# Minibinder variants against a Bacillota spore coat protein

Target, a spore coat protein from Bacillota: MNQKIVNMIEAYQEDKDFFGAIKNEDINKVEKELAIKIPEQYRDFILKYGSGGICGVDIEGVEGELGSSMLQATKRYRELGLANEYIVVYDLGEYVLCMDTSDTEEDSKVYSWERTSKKPELRYDSFDDFLEDYFQEAIDNY

Starting binder: SLEEAIKKALKEVLLEAKKEGKIDELYGMDPEEMKKVLEEALKENKGYKEVKEEFGEESEEFLNKLATEMIIKMLIRFVKN

Folding the sequences together gives this model.
Amino acid sequence: MNQKIVNMIEAYQEDKDFFGAIKNEDINKVEKELAIKIPEQYRDFILKYGSGGICGVDIEGVEGELGSSMLQATKRYRELGLANEYIVVYDLGEYVLCMDTSDTEEDSKVYSWERTSKKPELRYDSFDDFLEDYFQEAIDNY
Amino acid sequence: SLEEAIKKALKEVLLEAKKEGKIDELYGMDPEEMKKVLEEALKENKGYKEVKEEFGEESEEFLNKLATEMIIKMLIRFVKN
């Protein structure tokens, strides 16, 4: 996770903004259930924070023994037409931010997808780029 | 956003429960019961009803599922060990 994201979290996080750190085995269970591999930058976020965000941003993730919000959102949007290689990382209602898990590179890209759309649209070159931009915008509007 | 509107409505539901002195009773429920109580309270919330009216009838199932997932996420973080 890049240092700018860490600095934003330290400056702006409030109680219960994040679930908290989780174990690798909790992530491994989600990967097995979805038959995908979570991209490394997103996996690093989940390990440290579980799920959540600052200033109203609410990133999907894994919540230990309680389950996985990312798993549930991904299943729901697959039923609505999202291709099986994508995982949902942020659900805004009108659209979702998602990542292509068939990309084996360390910094998998982030896309937006609307239910009426045939395919996701590229938005960010990496999870950290996405997270930095969304956190910064949330801070600016806070 | 739709997410922001639902989140605001849910905060209002929790604030009302606190004003009525029911927050400890709510947190004492098992998670499934707590979820059902919050879902029902959200349906009666004025802000949430307005979102449903603007969103349209044929998309109501989608809105309800989104709201339920947001309730689950909130409960996970607000229920302390």

All structures and binding outcomes described here come from computation, and none has been measured.

## Binder helix 5 near target K16, D58 and E60

The first variant changes F to Y at position 78 of the binder, where the phenylalanine only grazes target K16. Predicted affinity is much lower than for the parent, the best design so far and here the starting binder. The variant has no reliable docked position, and so slight a contact does not explain the loss.

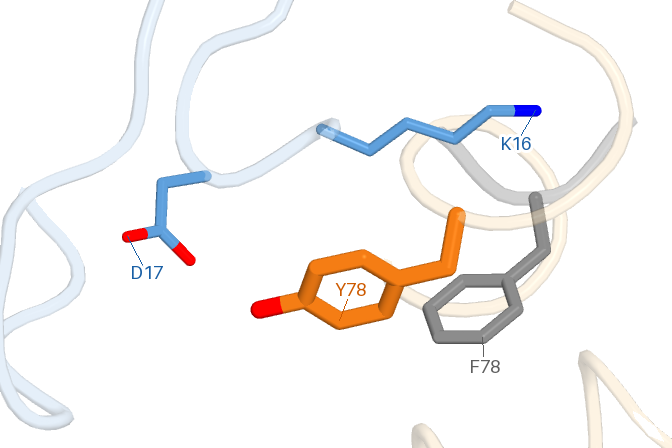
F to Y at binder position 78 near target K16 and D17, with the old side chain gray, the new one orange and target residues blue. Each close-up shows one of several predicted models, with close polar atoms joined by dashes; only those that persist from model to model count as bonds in the text.

The next mutation is K to R at position 73, whose lysine forms salt bridges with target D58 and E60 and packs against target S69. It is predicted to be strongly deleterious, leaving the binding mode uncertain. Arginine keeps the positive charge, so the site probably also depends on lysine's compact, flexible tip.

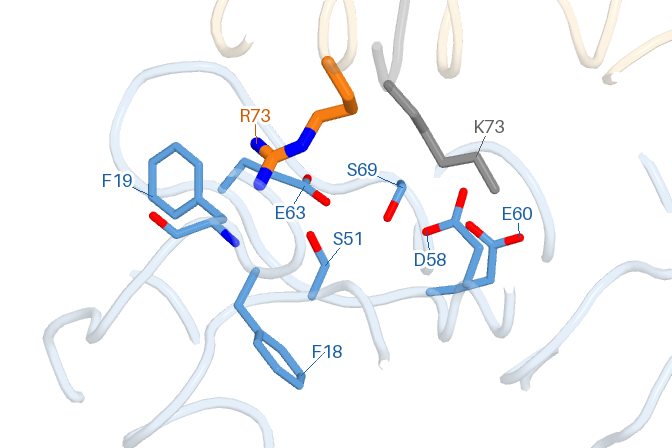
K to R at binder position 73, overlaid on the parent's pose, with target F18, F19, S51, D58, E60, E63 and S69.

One variant pairs L to F at position 2 with K to S at position 73. Binder L2 rests against target G93 and E94, with a backbone hydrogen bond to E94, while K73 bridges target D58 and E60. Predicted affinity falls sharply, and no dependable complex emerges. Serine cannot form those salt bridges, a plausible cause, but the two mutations cannot be separated.

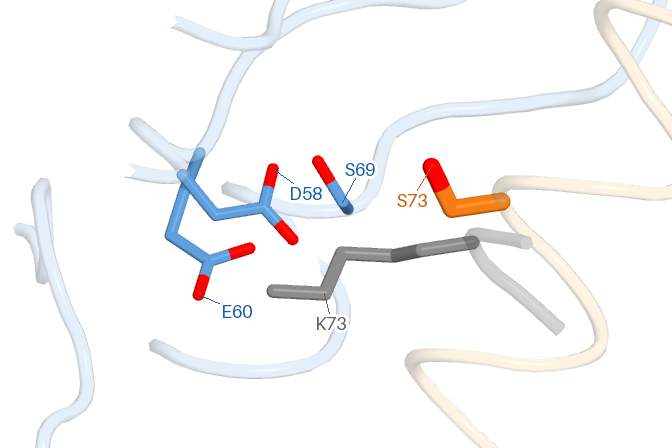
K to S at binder position 73, overlaid on the parent's pose, with target D58, E60 and S69.

## Nonpolar positions in binder helices 5 and 1

L to A at position 66 shortens a side chain that brushes target R76, D91 and G93. The mutation is predicted to be deleterious, and the binder's placement becomes unclear. Leucine may fill space at the interface or support its own helix in a way alanine cannot.

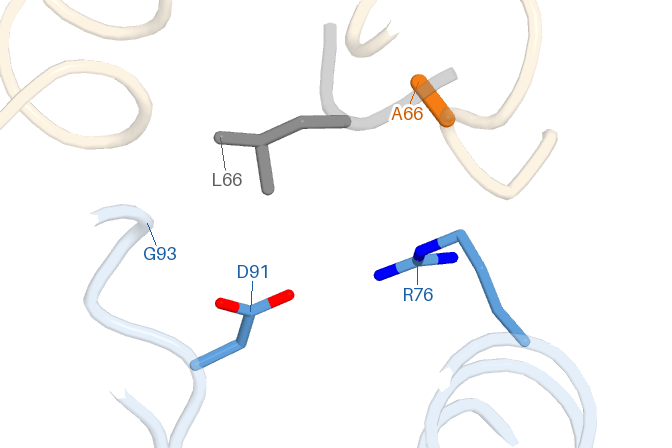
L to A at binder position 66, overlaid on the parent's pose, with target R76, D91 and G93.

F to W at position 78 puts a larger ring in place of the one that skims target K16. Predicted affinity is far lower, with no trustworthy pose. Together with tyrosine, this suggests little tolerance for a bigger, more polar aromatic group.

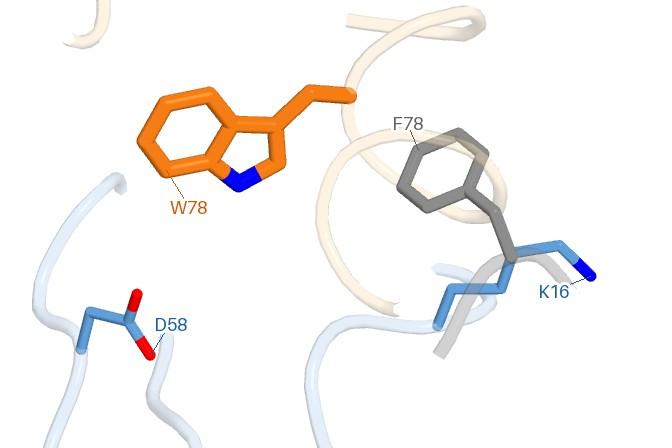
F to W at binder position 78, overlaid on the parent's pose, with target K16 and D58.

F to M at position 78 replaces the same lightly touching ring with a flexible nonpolar chain. Predicted affinity is lower, though by less than with tyrosine or tryptophan, and docking is again uncertain. Phenylalanine's particular shape seems to matter, perhaps for packing within the binder.

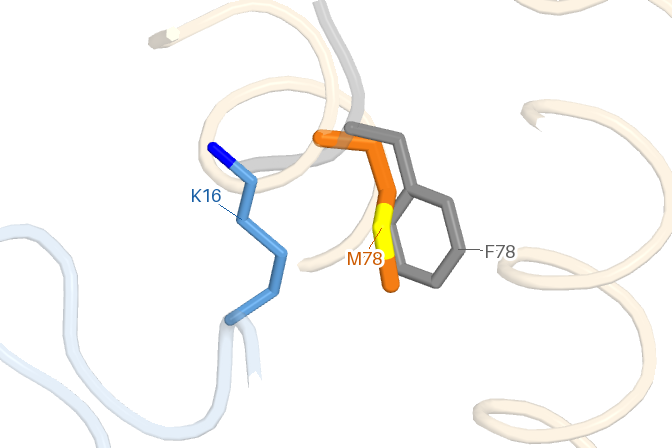
F to M at binder position 78, beside target K16.

In helix 1, A to V at position 9 alters a residue with no lasting target contact. This is predicted to be deleterious, and the complex is poorly defined. The interface offers no explanation, although branched valine generally suits a helix less well than alanine.

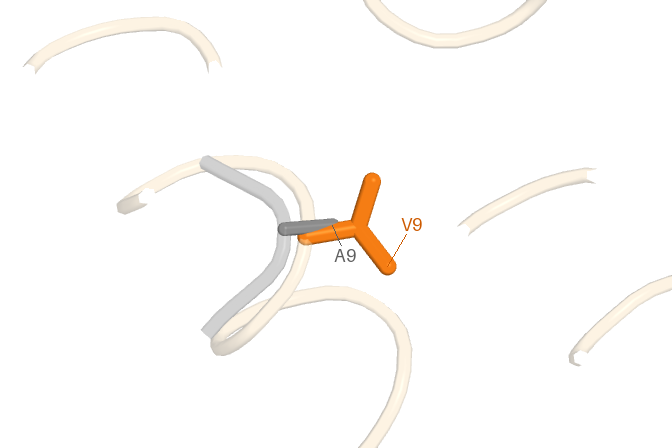
A to V at binder position 9, overlaid on the parent's pose, with no target residue near enough to draw.

F to D at position 62 removes a helix 5 ring that lies against target Y77, L80, G93 and R115. Predicted affinity drops steeply, and the variant finds no convincing pose. A short, charged side chain is probably a poor cover for this largely nonpolar patch, even with an arginine nearby.

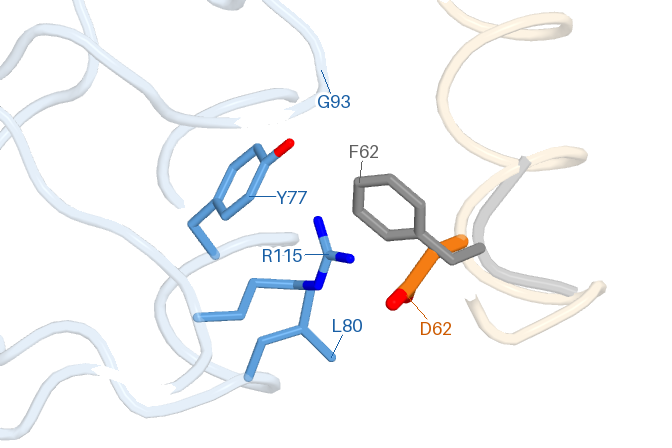
F to D at binder position 62, overlaid on the parent's pose, with target Y77, L80, G93 and R115.

## The target surface around F19, K16 and D58

I to M at position 76 changes the binder residue that packs against target F19, E63 and L66. Predicted affinity is higher, and this variant becomes the parent. Methionine keeps the same partners, but the binder shifts. In helix 1, E4 reaches target C55, and K11 gains a salt bridge to target E14 and a hydrogen bond to the D15 backbone. Binder L2 loses its G93 packing and E94 hydrogen bond, while E3 moves away from the like charge of target D58. The longer, unbranched side chain may let the whole binder settle more favorably.

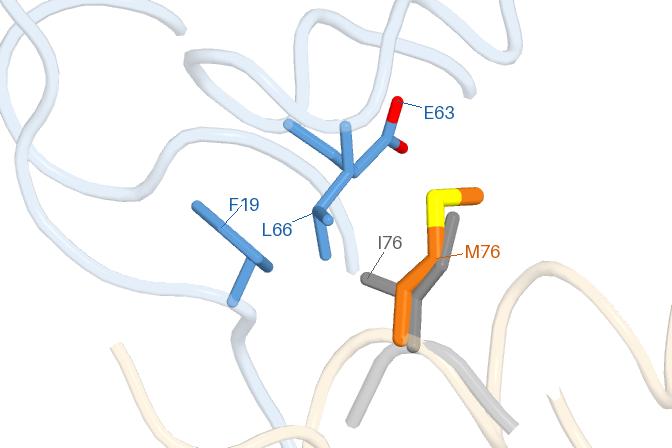
I to M at binder position 76, with target F19, E63 and L66.

K to E at position 73 reverses a charge. In the new parent, this lysine pairs with target D58 and E60, hydrogen bonds to the D58 backbone and lies against S69. The mutation is predicted to be highly deleterious, with no well-defined complex. Repulsion from the target's carboxylates is the likely reason.

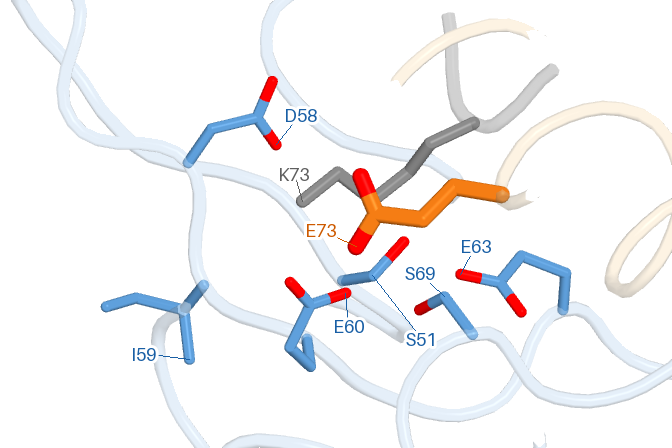
K to E at binder position 73, overlaid on the parent's pose, with target S51, D58, I59, E60, E63 and S69.

Another variant combines K to Y at position 11, K to H at position 73 and R to I at position 77. Binder K11 forms salt bridges with target E14 and D17, and K73 with D58 and E60. Binder R77 pairs with target D58, packs along the K16 to F19 loop and hydrogen bonds to its backbone. Predicted affinity is much lower, and the pose is unresolved. Stripping positive charge from a face that meets so many acids probably contributes, though no single mutation can be blamed.

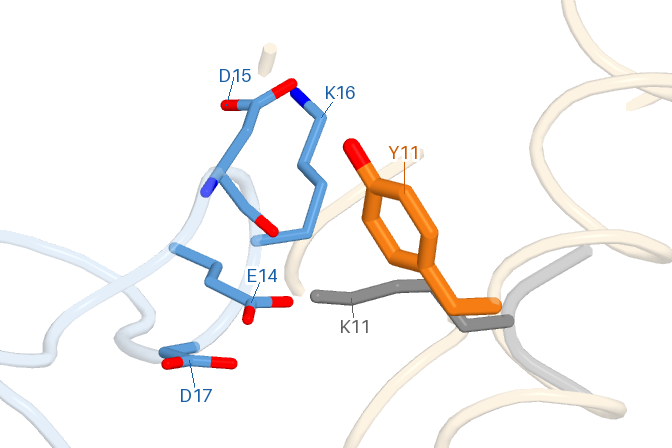
K to Y at binder position 11, overlaid on the parent's pose, with target E14, D15, K16 and D17.

R to H at position 77 comes with F to E at position 78. The arginine links the same target loop to D58, and the phenylalanine now packs against target K16. The pair is predicted to be strongly deleterious and yields no reliable placement. Histidine lacks arginine's reach and steady charge, but other replacements of F78 already lower predicted affinity, so either mutation could be responsible.

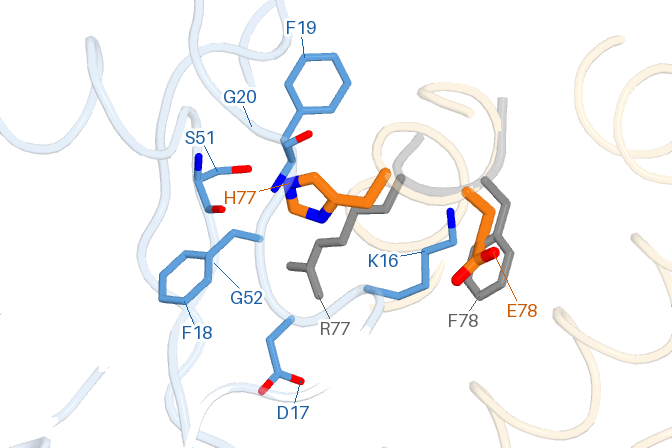
R to H at binder position 77 and F to E at position 78, overlaid on the parent's pose, with target K16 to G20, S51 and G52.

## The target surface around C55, R76 and L92

E to L at position 4 is made together with K to E at position 65. Binder E4 lies against target C55, whereas K65 has no consistent partner on the target. The combination is predicted to be beneficial and is carried forward. L4 packs against target Y142, and E65 remains out of contact. Leucine plausibly suits this nonpolar spot better than glutamate, but its effect is not isolated from the charge change at 65.

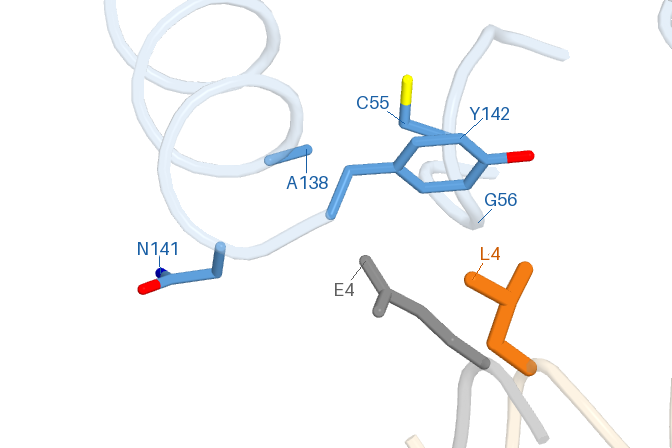
E to L at binder position 4, with target C55, G56, A138, N141 and Y142.

E to Q at position 69 neutralizes a residue that packs against target R76 and forms a salt bridge with it. Predicted affinity rises, making this variant the parent. Q69 packs against target D91 and hydrogen bonds to it. Binder E3 and L4 also gain contact with target G56, and K7 pairs with target D17. An amide can donate a hydrogen bond to an acid that would repel glutamate, which may outweigh the lost salt bridge.

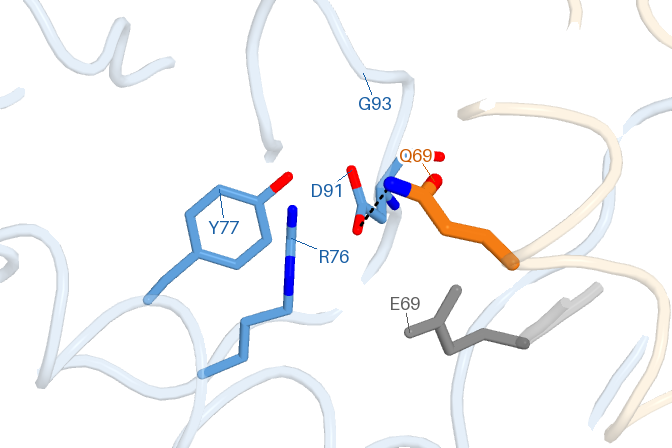
E to Q at binder position 69, with target R76, Y77, D91 and G93.

E to H at position 3 replaces a glutamate resting on target G56 and L92. Predicted affinity is far lower. H3 still touches L92 and hydrogen bonds to the target D91 backbone, and binder K7 gains packing on D58. However, binder L4 leaves target C55 and Y142, and binder L66 leaves L92. The ring may unseat the start of helix 1, costing more than the new contacts return.

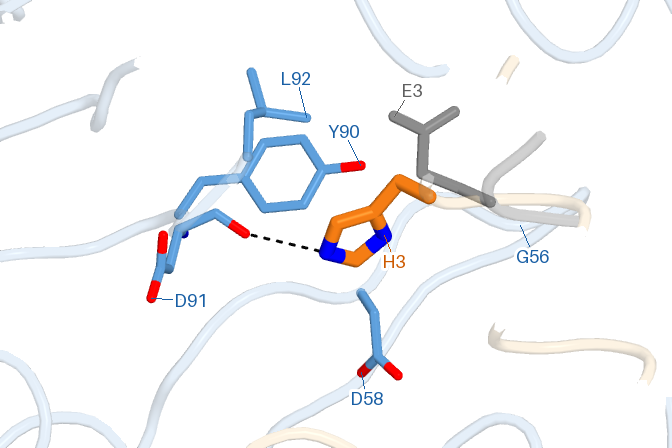
E to H at binder position 3, with target G56, D58, Y90, D91 and L92.

E to H at position 3 is next paired with T to V at position 68. The parent's E3 touches target G56 and L92, while T68 makes no sustained contact. The pair is predicted to be deleterious, though less so than histidine alone. Neither new residue holds a target contact. Binder K11 gains a salt bridge to target D17 and Q69 packs on R76, but L4 loses G56, and K7 loses D17 and its hydrogen bond to the G53 backbone. Helix 1 again appears disturbed, and the contacts do not show why valine softens the loss.

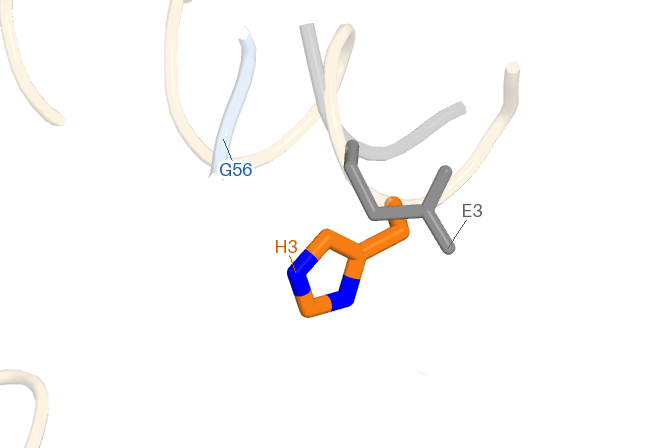
E to H at binder position 3 near target G56, with the parent overlaid on the variant's pose.

A further variant carries L to A at position 10, Y to F at position 48 and M to L at position 70. Binder L10 and Y48 have no persistent target contact, and M70 just reaches target G56. Predicted affinity is higher, and all three mutations are kept. L70 packs against target D58, as do binder K7 and K73, and K7 also packs against target D17. A10 and F48 remain out of contact. A closer fit around D58 may explain the gain, but it cannot be assigned to one mutation.

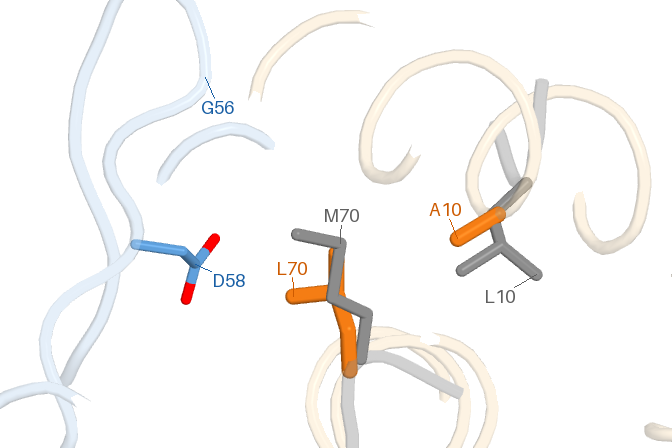
M to L at binder position 70 and L to A at position 10, with target G56 and D58.

## The interface as a whole

This last variant is the best overall, with a confidently modelled interface and much higher predicted affinity than the starting binder. It carries L4, A10, F48, E65, Q69, L70 and M76.

Final binder: SLELAIKKAAKEVLLEAKKEGKIDELYGMDPEEMKKVLEEALKENKGFKEVKEEFGEESEEFLNELATQLIIKMLMRFVKN

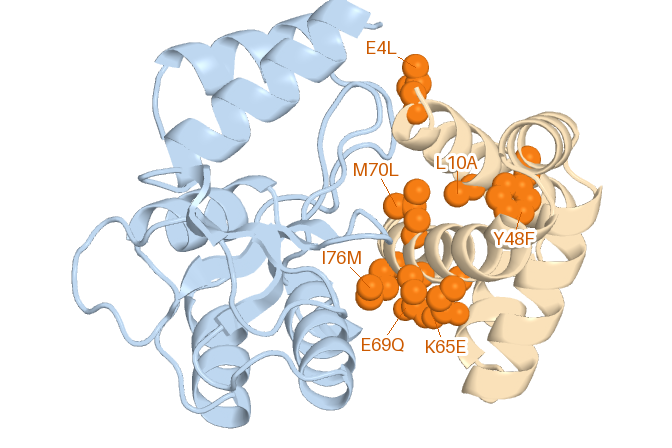
The final complex, with the target pale blue, the binder pale orange and side chains that differ from the start as orange spheres.

The predictions favor positive side chains facing the target's acidic loops. In the final model, binder K7, K73 and R77 converge on target D58, with K73 also reaching E60, K7 reaching D17 and K11 reaching E14. Position 73 appears to need lysine specifically. Support for K11 and R77 comes from their contacts and from combined mutations, while K7 is never varied.

Around these charges, the predictions favor nonpolar packing: methionine at 76 against target F19 and L66, phenylalanine at 62 near G93, leucine at 66 against D91 and L92, and phenylalanine at 78 beside K16. Leucines at 4, against target C55 and Y142, and at 70, against D58, belong to favorable combinations. Position 69 prefers neutral glutamine to glutamate, and in the final model it hydrogen bonds to target R76.

The predictions argue against replacing the basic residues, putting aspartate at 62, shrinking L66 or exchanging F78, even for another aromatic. They also disfavor histidine at 3 and valine at 9, the latter despite a position that makes no steady contact with the target.